A tryptophan, the largest amino acid, sits on one strand of the site explored here, with an isoleucine, glutamines and arginines on the surrounding strands. The target is a virulence factor domain-containing protein from Actinomycetota, possibly just one domain of it, and the binder is a nanobody. All structures and changes in binding described here are predictions, and none has been measured.

Target sequence: MSRRRTAELVVIWWRDIPAQVNAQLGRERHQIVLPERFQRAIDRAKRKAGITTAAADVAQWRRRSRPLTGDPAEAAAGEARRLEELYDRSRLARIAANGGHDPAGAESPHDTAPAASSPTPPSPEEIP

Starting nanobody: EVQLVESGGGLVQAGGSLRLSCVASGIGSSSHSQAWYRQPPGNERDWVATIKRDGTTTADSVKGRFTVSRDNAKNTLYLQMNSLEPEDTATYYCWDRYEIIWGQGTLVTVSS

Backbone model:
Amino acid sequence: MSRRRTAELVVIWWRDIPAQVNAQLGRERHQIVLPERFQRAIDRAKRKAGITTAAADVAQWRRRSRPLTGDPAEAAAGEARRLEELYDRSRLARIAANGGHDPAGAESPHDTAPAASSPTPPSPEEIP
Amino acid sequence: EVQLVESGGGLVQAGGSLRLSCVASGIGSSSHSQAWYRQPPGNERDWVATIKRDGTTTADSVKGRFTVSRDNAKNTLYLQMNSLEPEDTATYYCWDRYEIIWGQGTLVTVSS
């Protein structure tokens, strides 16, 4: 399975809140968890949306991917910085208060194609 | 291609103990947040316990009886289940938040 593999940058979202960045090339993986304020926003969004079951929470996770060039570790770090700047405290608070939906529309131009290959449902992390 | 494989399920009498294992395979994967869920027959999948870098959390229904732990050198997540009761009968799944994947599940049956 070593057919020409394109390096990919993958961001993991709960609704419109990003949680982590993965950079993948073949079996090489670089994962960056975004700062804790992102998880806190997700937790607040779950409460606001009334999501109380594993099945409901799992249905909200999304993968967004795009091809990357250059070093995967540097690409992952760069995207994490971009997301931290784009999703400041004020923006996260608004999205969380709206149940995880960003009322300003799609967060970026990259949120238009099919949500990529959406695999099996994920699970929540439960800490109120 | 990260995979999670659960094992250790089986038939056990009430009051007994079992330890479940979940082996993760993959290159460069670092365990940041992993969890156990269970699906009782005919019911929805329920959260059981989560382990993160800074500690663990456990559902109230199993607190004091179940303990989640992790061996990072072996990429293995464990669930130690003590004082088992028939209501603990379920298929147990492990979950990795950052990979957004489930294991295939391992069945635990607790008999009276």
């Amino acid at each position: 399975m070593s057919r020409r593999r394109t390096a990919e940058l993958v961001v993991i979202w709960w609704r419109d809140i990003p949680a982590q960045v993965n950079a993948q090339l073949g079996r090489e993986r670089h994962q960056i968890v975004l700062p804790e304020r992102f998880q806190r926003a997700i937790d607040r969004a779950k409460r606001k949306a009334g999501i109380t079951t594993a099945a409901a929470d799992v249905a909200q996770w999304r993968r967004r991917s795009r091809p990357l060039t250059g070093d995967p570790a540097e690409a992952a770090a760069g995207e994490a910085r971009r997301l931290e700047e784009l999703y400041d405290r004020s923006r996260l608070a608004r999205i969380a208060a709206n149940g995880g939906h960003d009322p300003a529309g799609a967060e970026s131009p990259h949120d238009t194609a099919p949500a990529a290959s959406s695999p099996t449902p994920p699970s929540p992390e439960e800490i109120p | 291609e990260v995979q999670l494989v659960e094992s250790g399920g089986g038939l056990v009498q009430a009051g007994g103990s079992l330890r479940l294992s979940c082996v993760a395979s993959g290159i460069g994967s670092s365990s940041h947040s992993q969890a156990w869920y269970r699906q009782p027959p005919g019911n929805e999948r329920d959260w059981v316990a989560t382990i993160k870098r800074d500690g663990t959390t456990t559902a109230d229904s199993v607190k004091g009886r179940f303990t989640v732990s992790r061996d990072n050198a072996k990429n293995t997540l464990y669930l130690q289940m003590n004082s088992l009761e028939p209501e603990d009968t379920a298929t147990y799944y492990c979950w990795d938040r950052y990979e957004i994947i489930w294991g295939q599940g391992t069945l635990v049956t607790v008999s009276s």

Numbering runs sequentially along each chain and follows no antibody scheme. At the start, the nanobody's CDR3 loop lies against the target's strands, with R97 and I100 touching that tryptophan, the target's W61. Each trial mutates the best design so far and is compared with it. Mutated residues always belong to the binder, and the residues they contact belong to the target.

## Trial 1: G28N+S29Y

Both mutations enlarge small CDR1 residues. G28 grazes the target's R29, while S29 has no lasting contact. The variant is predicted to perform worse than the starting design and is dropped. It has no reliable pose, so contacts cannot explain the loss.

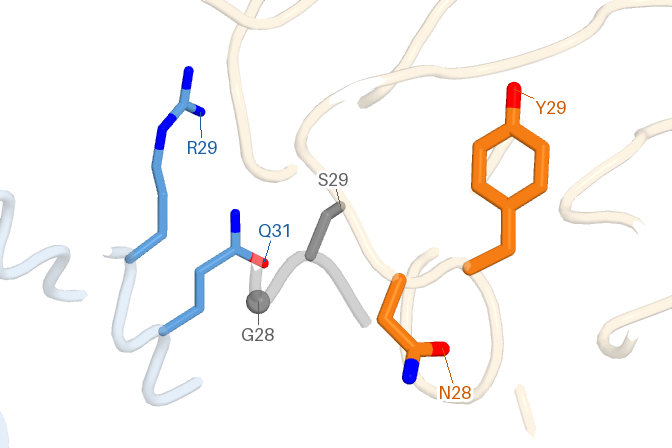
G28N+S29Y is overlaid on the earlier pose near target R29 and Q31, with old side chains gray, new ones orange and target residues blue. Throughout, dashed lines are the polar contacts of just the one model drawn; some don't hold up in repeat predictions, and the text doesn't count them.

## Trial 2: E99N+I101L

In CDR3, E99 forms a salt bridge with the target's R29, and I101 has no regular partner. Predicted binding goes down, and the starting design stays. The variant's placement is uncertain, but neutral asparagine cannot form a salt bridge, which makes the lost charge a reasonable suspect.

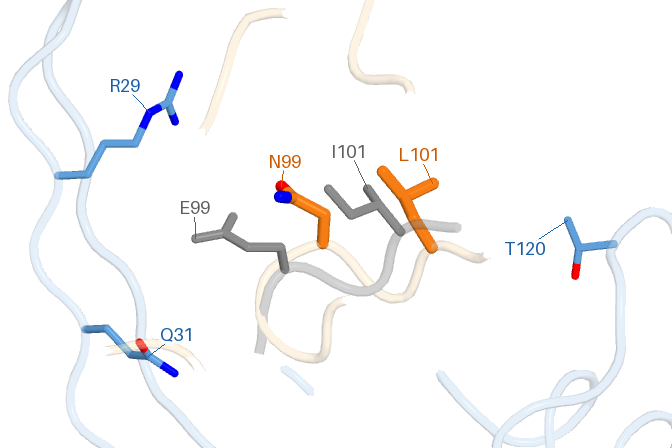
E99N+I101L is shown with target R29, Q31 and T120.

## Trial 3: S30P+K52R

S30 in CDR1 brushes the target's Q31, and K52 in CDR2 makes no consistent contact. The pair makes the modelled binder stickier toward the target and is carried forward.

The backbone of P30 now hydrogen-bonds to Q31, R52 just reaches the target's Q39, and the binder's Y98 gains a hydrogen bond to the target's R63. Proline restricts backbone motion and may hold CDR1 in a useful shape, though either mutation could be responsible.

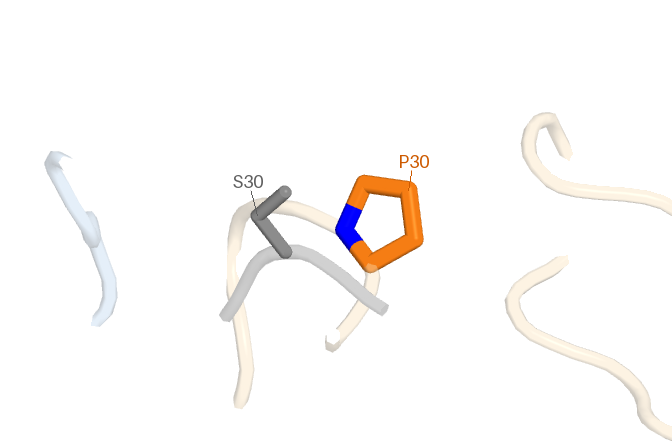
S30P is shown with the old binder overlaid on the new pose and no target residue near enough to draw.

## Trial 4: S31L+S33Y

Two CDR1 serines become bulkier. S31 lightly touches the target's Q31, and S33 has no stable contact in the current design. The computed result is an improvement, and both mutations are kept.

L31 finds no steady partner, Y33 only skims the target's Q39, and the binder's H32 stops packing against the target's V33. These contacts do not account for the gain.

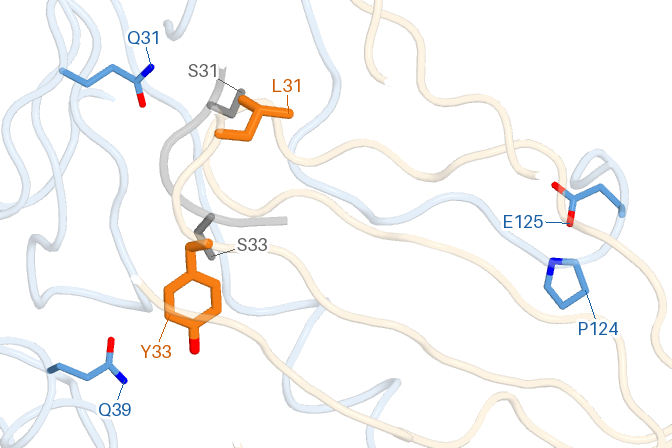
S31L+S33Y is shown with target Q31, Q39, P124 and E125.

## Trial 5: R97L+Y98W

In CDR3, R97 hydrogen-bonds to the target's Q39 and rests against W61, while the backbone of Y98 hydrogen-bonds to R63. The mutated sequence is predicted to bind much more loosely and is discarded.

L97 packs against the target's I12 and W61, and W98 against N22, R29 and Q31. The pose moves, however, and CDR1 loses hydrogen bonds to the target's R27 and R29. The larger ring may force that move, but the two mutations are not tested separately.

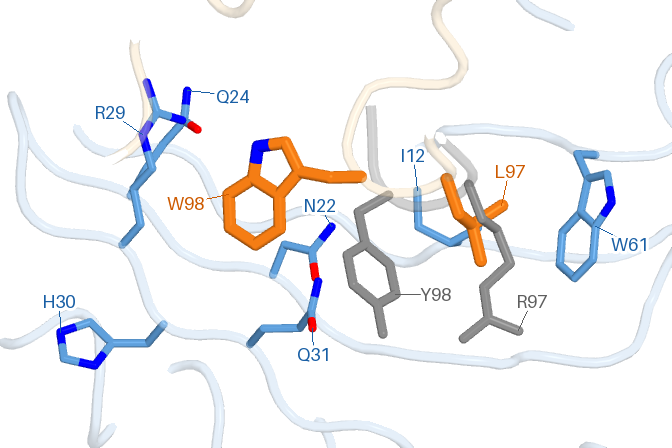
R97L+Y98W is shown with target I12, N22, R29, Q31 and W61, among others.

## Trial 6: S29Y+P30Y

In CDR1, S29 hydrogen-bonds to the backbone of the target's R29, and P30 uses its own backbone to bond with Q31. Placing tyrosines here impairs predicted binding, so neither is kept.

Y29 lies against R29 and Q31 and hydrogen-bonds to the latter, but Y30 hardly reaches Q31. The binder shifts, and its I27 and G28 lose their hold on the target's R29 and R27, respectively. The new ring contacts seem a poor trade for the loop's close backbone fit.

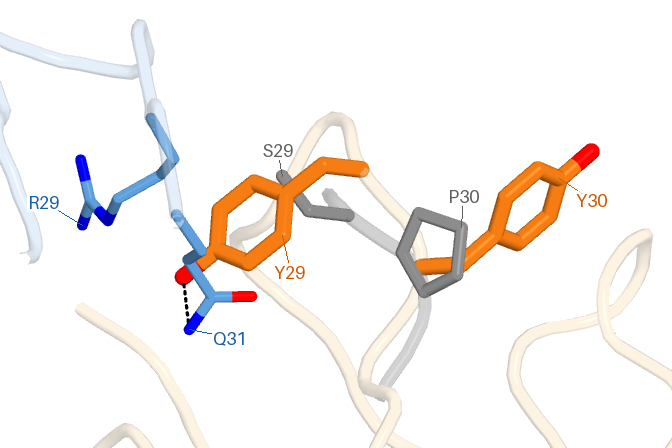
S29Y+P30Y is shown with target R29 and Q31.

## Trial 7: I27N+R97D

I27 in CDR1 leans on the target's R29, and R97 in CDR3 contacts Q39 and W61. The variant is predicted to perform far worse than the best design so far and is rejected.

No dependable pose emerges. Both replacements are short and polar, and so probably ill suited to covering the target's tryptophan ring or the hydrocarbon stem of its arginine.

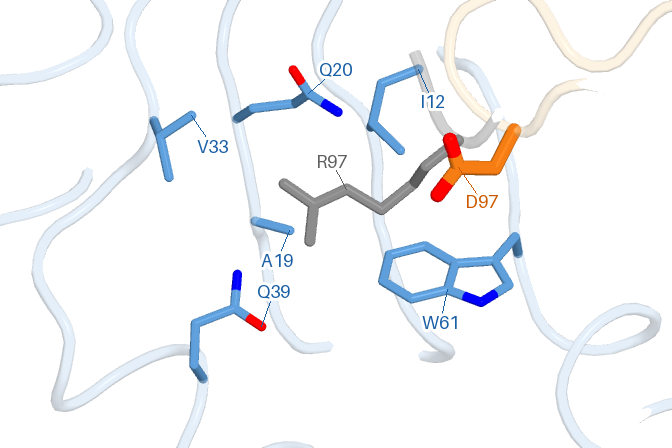
R97D is shown with target I12, Q20, Q39 and W61, among others.

## Trial 8: G26A+S29R

In CDR1, G26 grazes the target's R27, and S29 bonds to the backbone of the target's R29. Predicted binding drops sharply, and the pair is set aside.

Again the pose is unresolved. An added arginine could be repelled by those two target arginines, although every variant that has enlarged S29 has lost ground, so size may matter too.

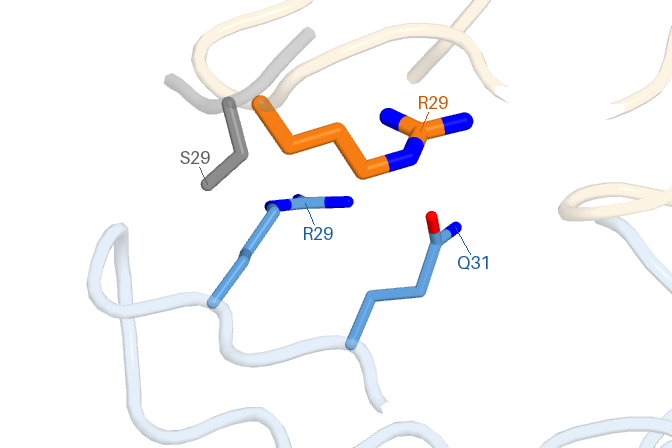
S29R is shown with target R29 and Q31.

## Trial 9: L31S+R53P+D54S+E99D

L31 in CDR1 reverts to serine. Like R53 and D54 in CDR2, it has no persistent contact, whereas E99 in CDR3 forms salt bridges with the target's R29 and R63. Together the mutations make the modelled binder much stickier, and all four are carried forward.

In a shifted pose, P53 packs against the target's V33, and S54 nestles against E36 and hydrogen-bonds to it. D99 keeps the bridge to R29, and S31 brushes Q31. The backbones of the binder's H32 and Y98 gain hydrogen bonds to Q31 and N22, respectively. Removing an aspartate may let CDR2 approach the acidic E36, but no single mutation can take the credit.

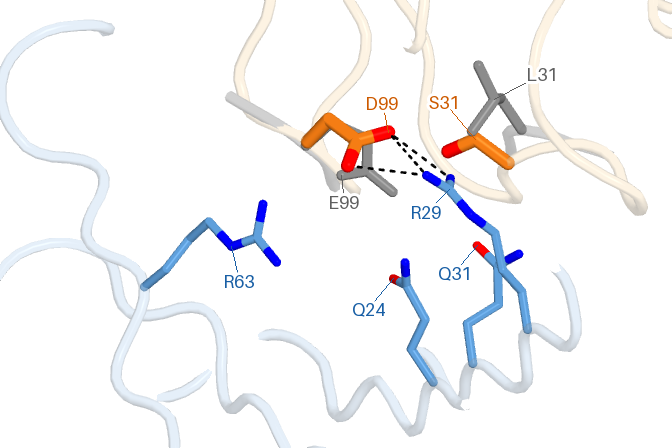
L31S and E99D are shown with target Q24, R29, Q31 and R63.

## Trial 10: G28A+S31I

These CDR1 residues have only glancing contacts, G28 with the target's R27 and S31 with Q31. The prediction is a major setback, and the best design so far stands.

A28 packs against R27 and bonds with it backbone to backbone, while I31 remains at the edge of Q31. Farther off, the binder's Y98 gives up its bond to N22 and its packing on Q31, turning to the target's V10, I12 and R63. Added bulk in CDR1 may be unsettling CDR3.

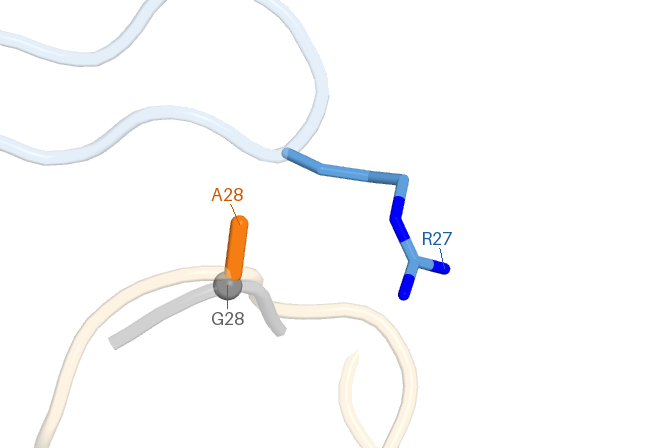
G28A is shown with target R27.

## Trial 11: Y98F+D99L

Y98 in CDR3 packs against the target's N22, R29 and Q31, and hydrogen-bonds to Q24 and, through its backbone, N22. Its neighbor D99 pairs with R29. The new sequence is expected to bind far more loosely and is not kept.

The pose changes. F98 lies against V10, I12 and N22, with a backbone bond to R63, which L99 scarcely touches. Removing both the hydroxyl and the negative charge probably leaves the loop poorly matched to the polar patch around Q24 and R29.

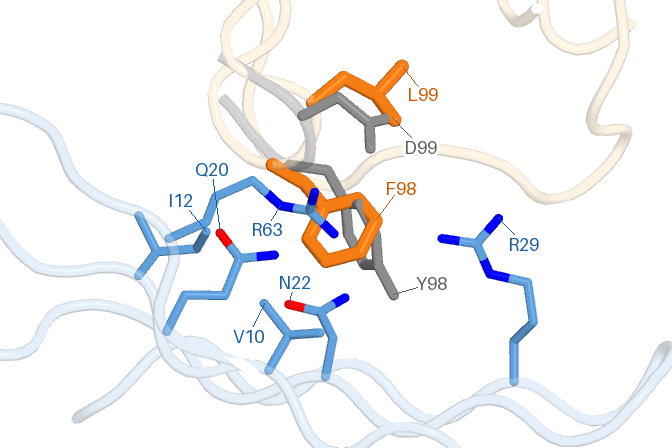
Y98F+D99L is shown with the old binder overlaid on the new pose, near target V10, I12, N22, R29 and R63.

## Trial 12: R97F+Y98N

R97 now packs against the target's I12 and W61 and hydrogen-bonds to Q20, while Y98 spans N22, Q24, R29 and Q31. This CDR3 pair weakens predicted binding and is dropped.

F97 keeps contact with W61 and bonds to Q20 through its backbone. N98 hydrogen-bonds to Q20, N22 and Q31 and touches R29, but the binder's P30 loses its bond to Q31. New hydrogen bonds must compete with water and may not repay the loss of tyrosine's broad ring.

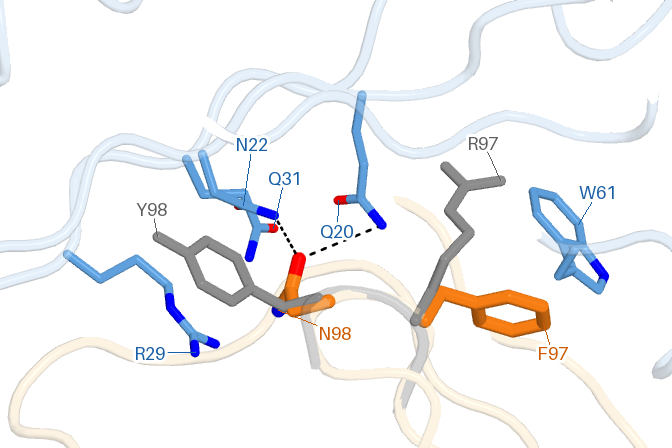
R97F+Y98N is shown with the old binder overlaid on the new pose, near target Q20, N22, R29, Q31 and W61.

## Trial 13: G28Y+H32S+R52Y+P53L

In CDR1, G28 skims the target's R27, and H32 packs against Q31 and bonds to it through the backbone. In CDR2, R52 has a salt bridge with the target's E36, and P53 rests on V33. The variant performs worse in the prediction and goes no further.

S32 hydrogen-bonds to Q20 and Q31, but Y28 and L53 only graze R29 and V33, respectively. As the pose shifts, Y52 meets the target's I127, and the binder's S54 leaves E36. Losing CDR2's whole grip on E36 is a plausible cause.

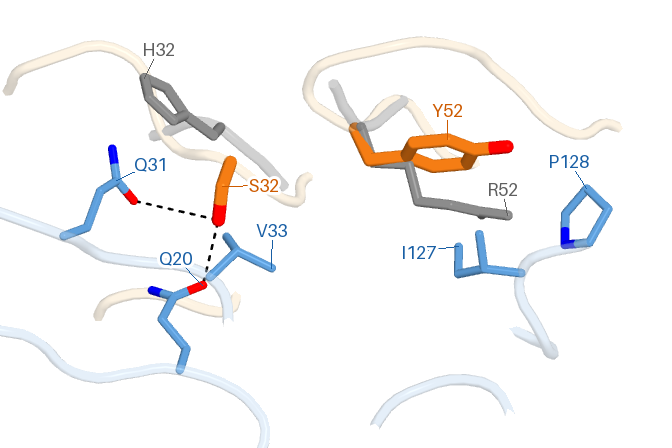
H32S and R52Y are shown with the old binder overlaid on the new pose, near target Q20, Q31, V33 and I127.

## Trial 14: I27W+I100V

I27 in CDR1 touches the target's R29, and I100 in CDR3 lies across W61, R62 and R63. Predicted binding falls, so both isoleucines stay.

W27 contacts the target's R27 as well as R29, while V100 touches I12 and R63 but no longer W61 or R62. Valine is one carbon smaller and may cover that strand less well, although the bulky W27 could also be at fault.

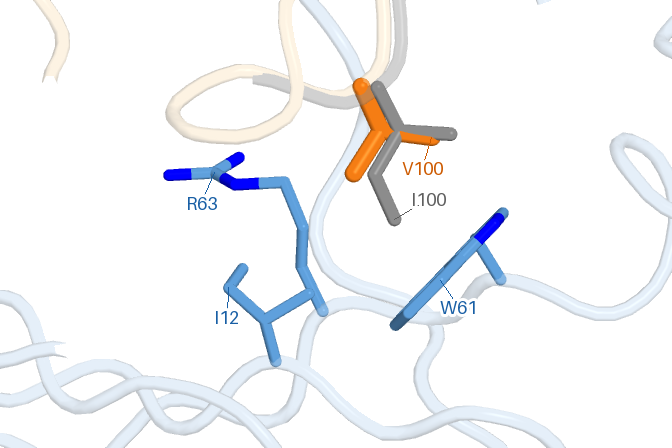
I100V is shown with the old binder overlaid on the new pose, near target I12, W61 and R63.

## Trial 15: G26F+P53G

G26 in CDR1 is just within reach of the target's R27, and P53 in CDR2 packs against V33. The modelled binder comes out about as sticky as before, and the best design so far is retained.

F26 settles on the target's R29 as the binder's I27 moves to the target's R27. G53 has no steady contact and S54 loses its bond to E36, but the binder's H32 takes up V33. Gains and losses may cancel, which suggests that the CDR2 contacts lost here are replaceable.

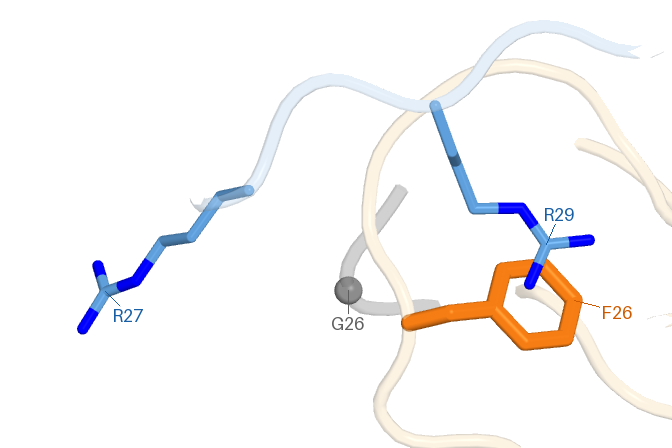
G26F is shown with target R27 and R29.

## Trial 16: H32D+R97L

H32 in CDR1 holds the target's Q31 by packing and a backbone hydrogen bond. R97 in CDR3 touches I12 and W61 and bonds to Q20. The computed result is an improvement, and both mutations are kept.

D32 preserves the Q31 contacts, and L97 packs against I12, Q20 and W61. With a shift in pose, the binder's Y33 rests on the target's V33 and hydrogen-bonds to Q39, which the binder's R52 also contacts. Leucine plausibly suits the hydrophobic I12 and W61 without burying a charge. R97L also appeared in the large loss of trial 5, so its effect may depend on context, or Y98W may have caused that loss.

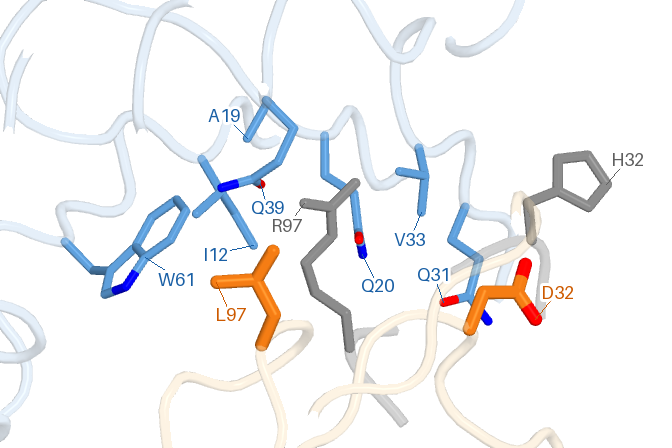
H32D+R97L is shown with target I12, Q20, Q31, Q39 and W61, among others.

## The final design

The design from trial 16 is the best overall. It carries S30P+H32D+S33Y+K52R+R53P+D54S+R97L+E99D, has a confidently modelled interface, and is predicted to bind far better than the start.

Final nanobody: EVQLVESGGGLVQAGGSLRLSCVASGIGSPSDYQAWYRQPPGNERDWVATIRPSGTTTADSVKGRFTVSRDNAKNTLYLQMNSLEPEDTATYYCWDLYDIIWGQGTLVTVSS

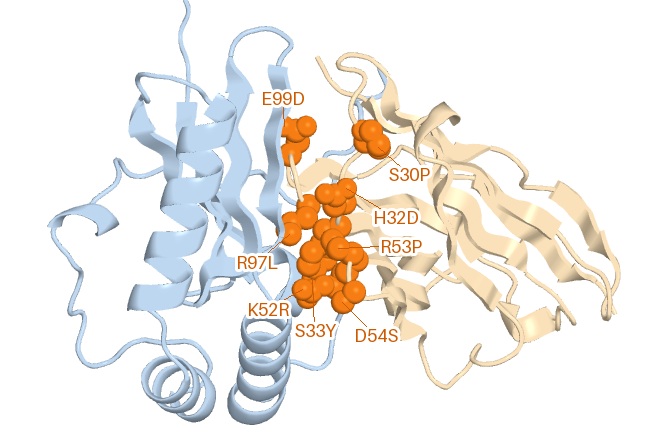
The final complex has the target in pale blue, the binder in pale orange and the mutated side chains as orange spheres.

Because mutations came in groups, preferences at single positions are inferences. The predictions favor hydrophobic cover for the target's I12, V58 and W61, supplied by the binder's W95, L97 and I100, with framework Y37 and W102 also on V58. Next to this, they favor tyrosine at binder position 98, offering both a ring and a hydroxyl to the target's polar strands, and an acidic residue at 99 to pair with the target's R29.

In CDR2, the favored design meets the target's E36 with R52 and S54 and covers V33 with P53, though the last two contacts appear negotiable. In CDR1, it places I27 on the target's R29, backbone bonds from P30 and D32 on Q31, and Y33 on V33 and Q39.

The predictions argue against enlarging the binder's G28 or S29, replacing Y98, shortening I100 or removing the charge at 99. They also warn against judging a mutation by its own new contacts, since several variants gain locally while losing their hold elsewhere on the target.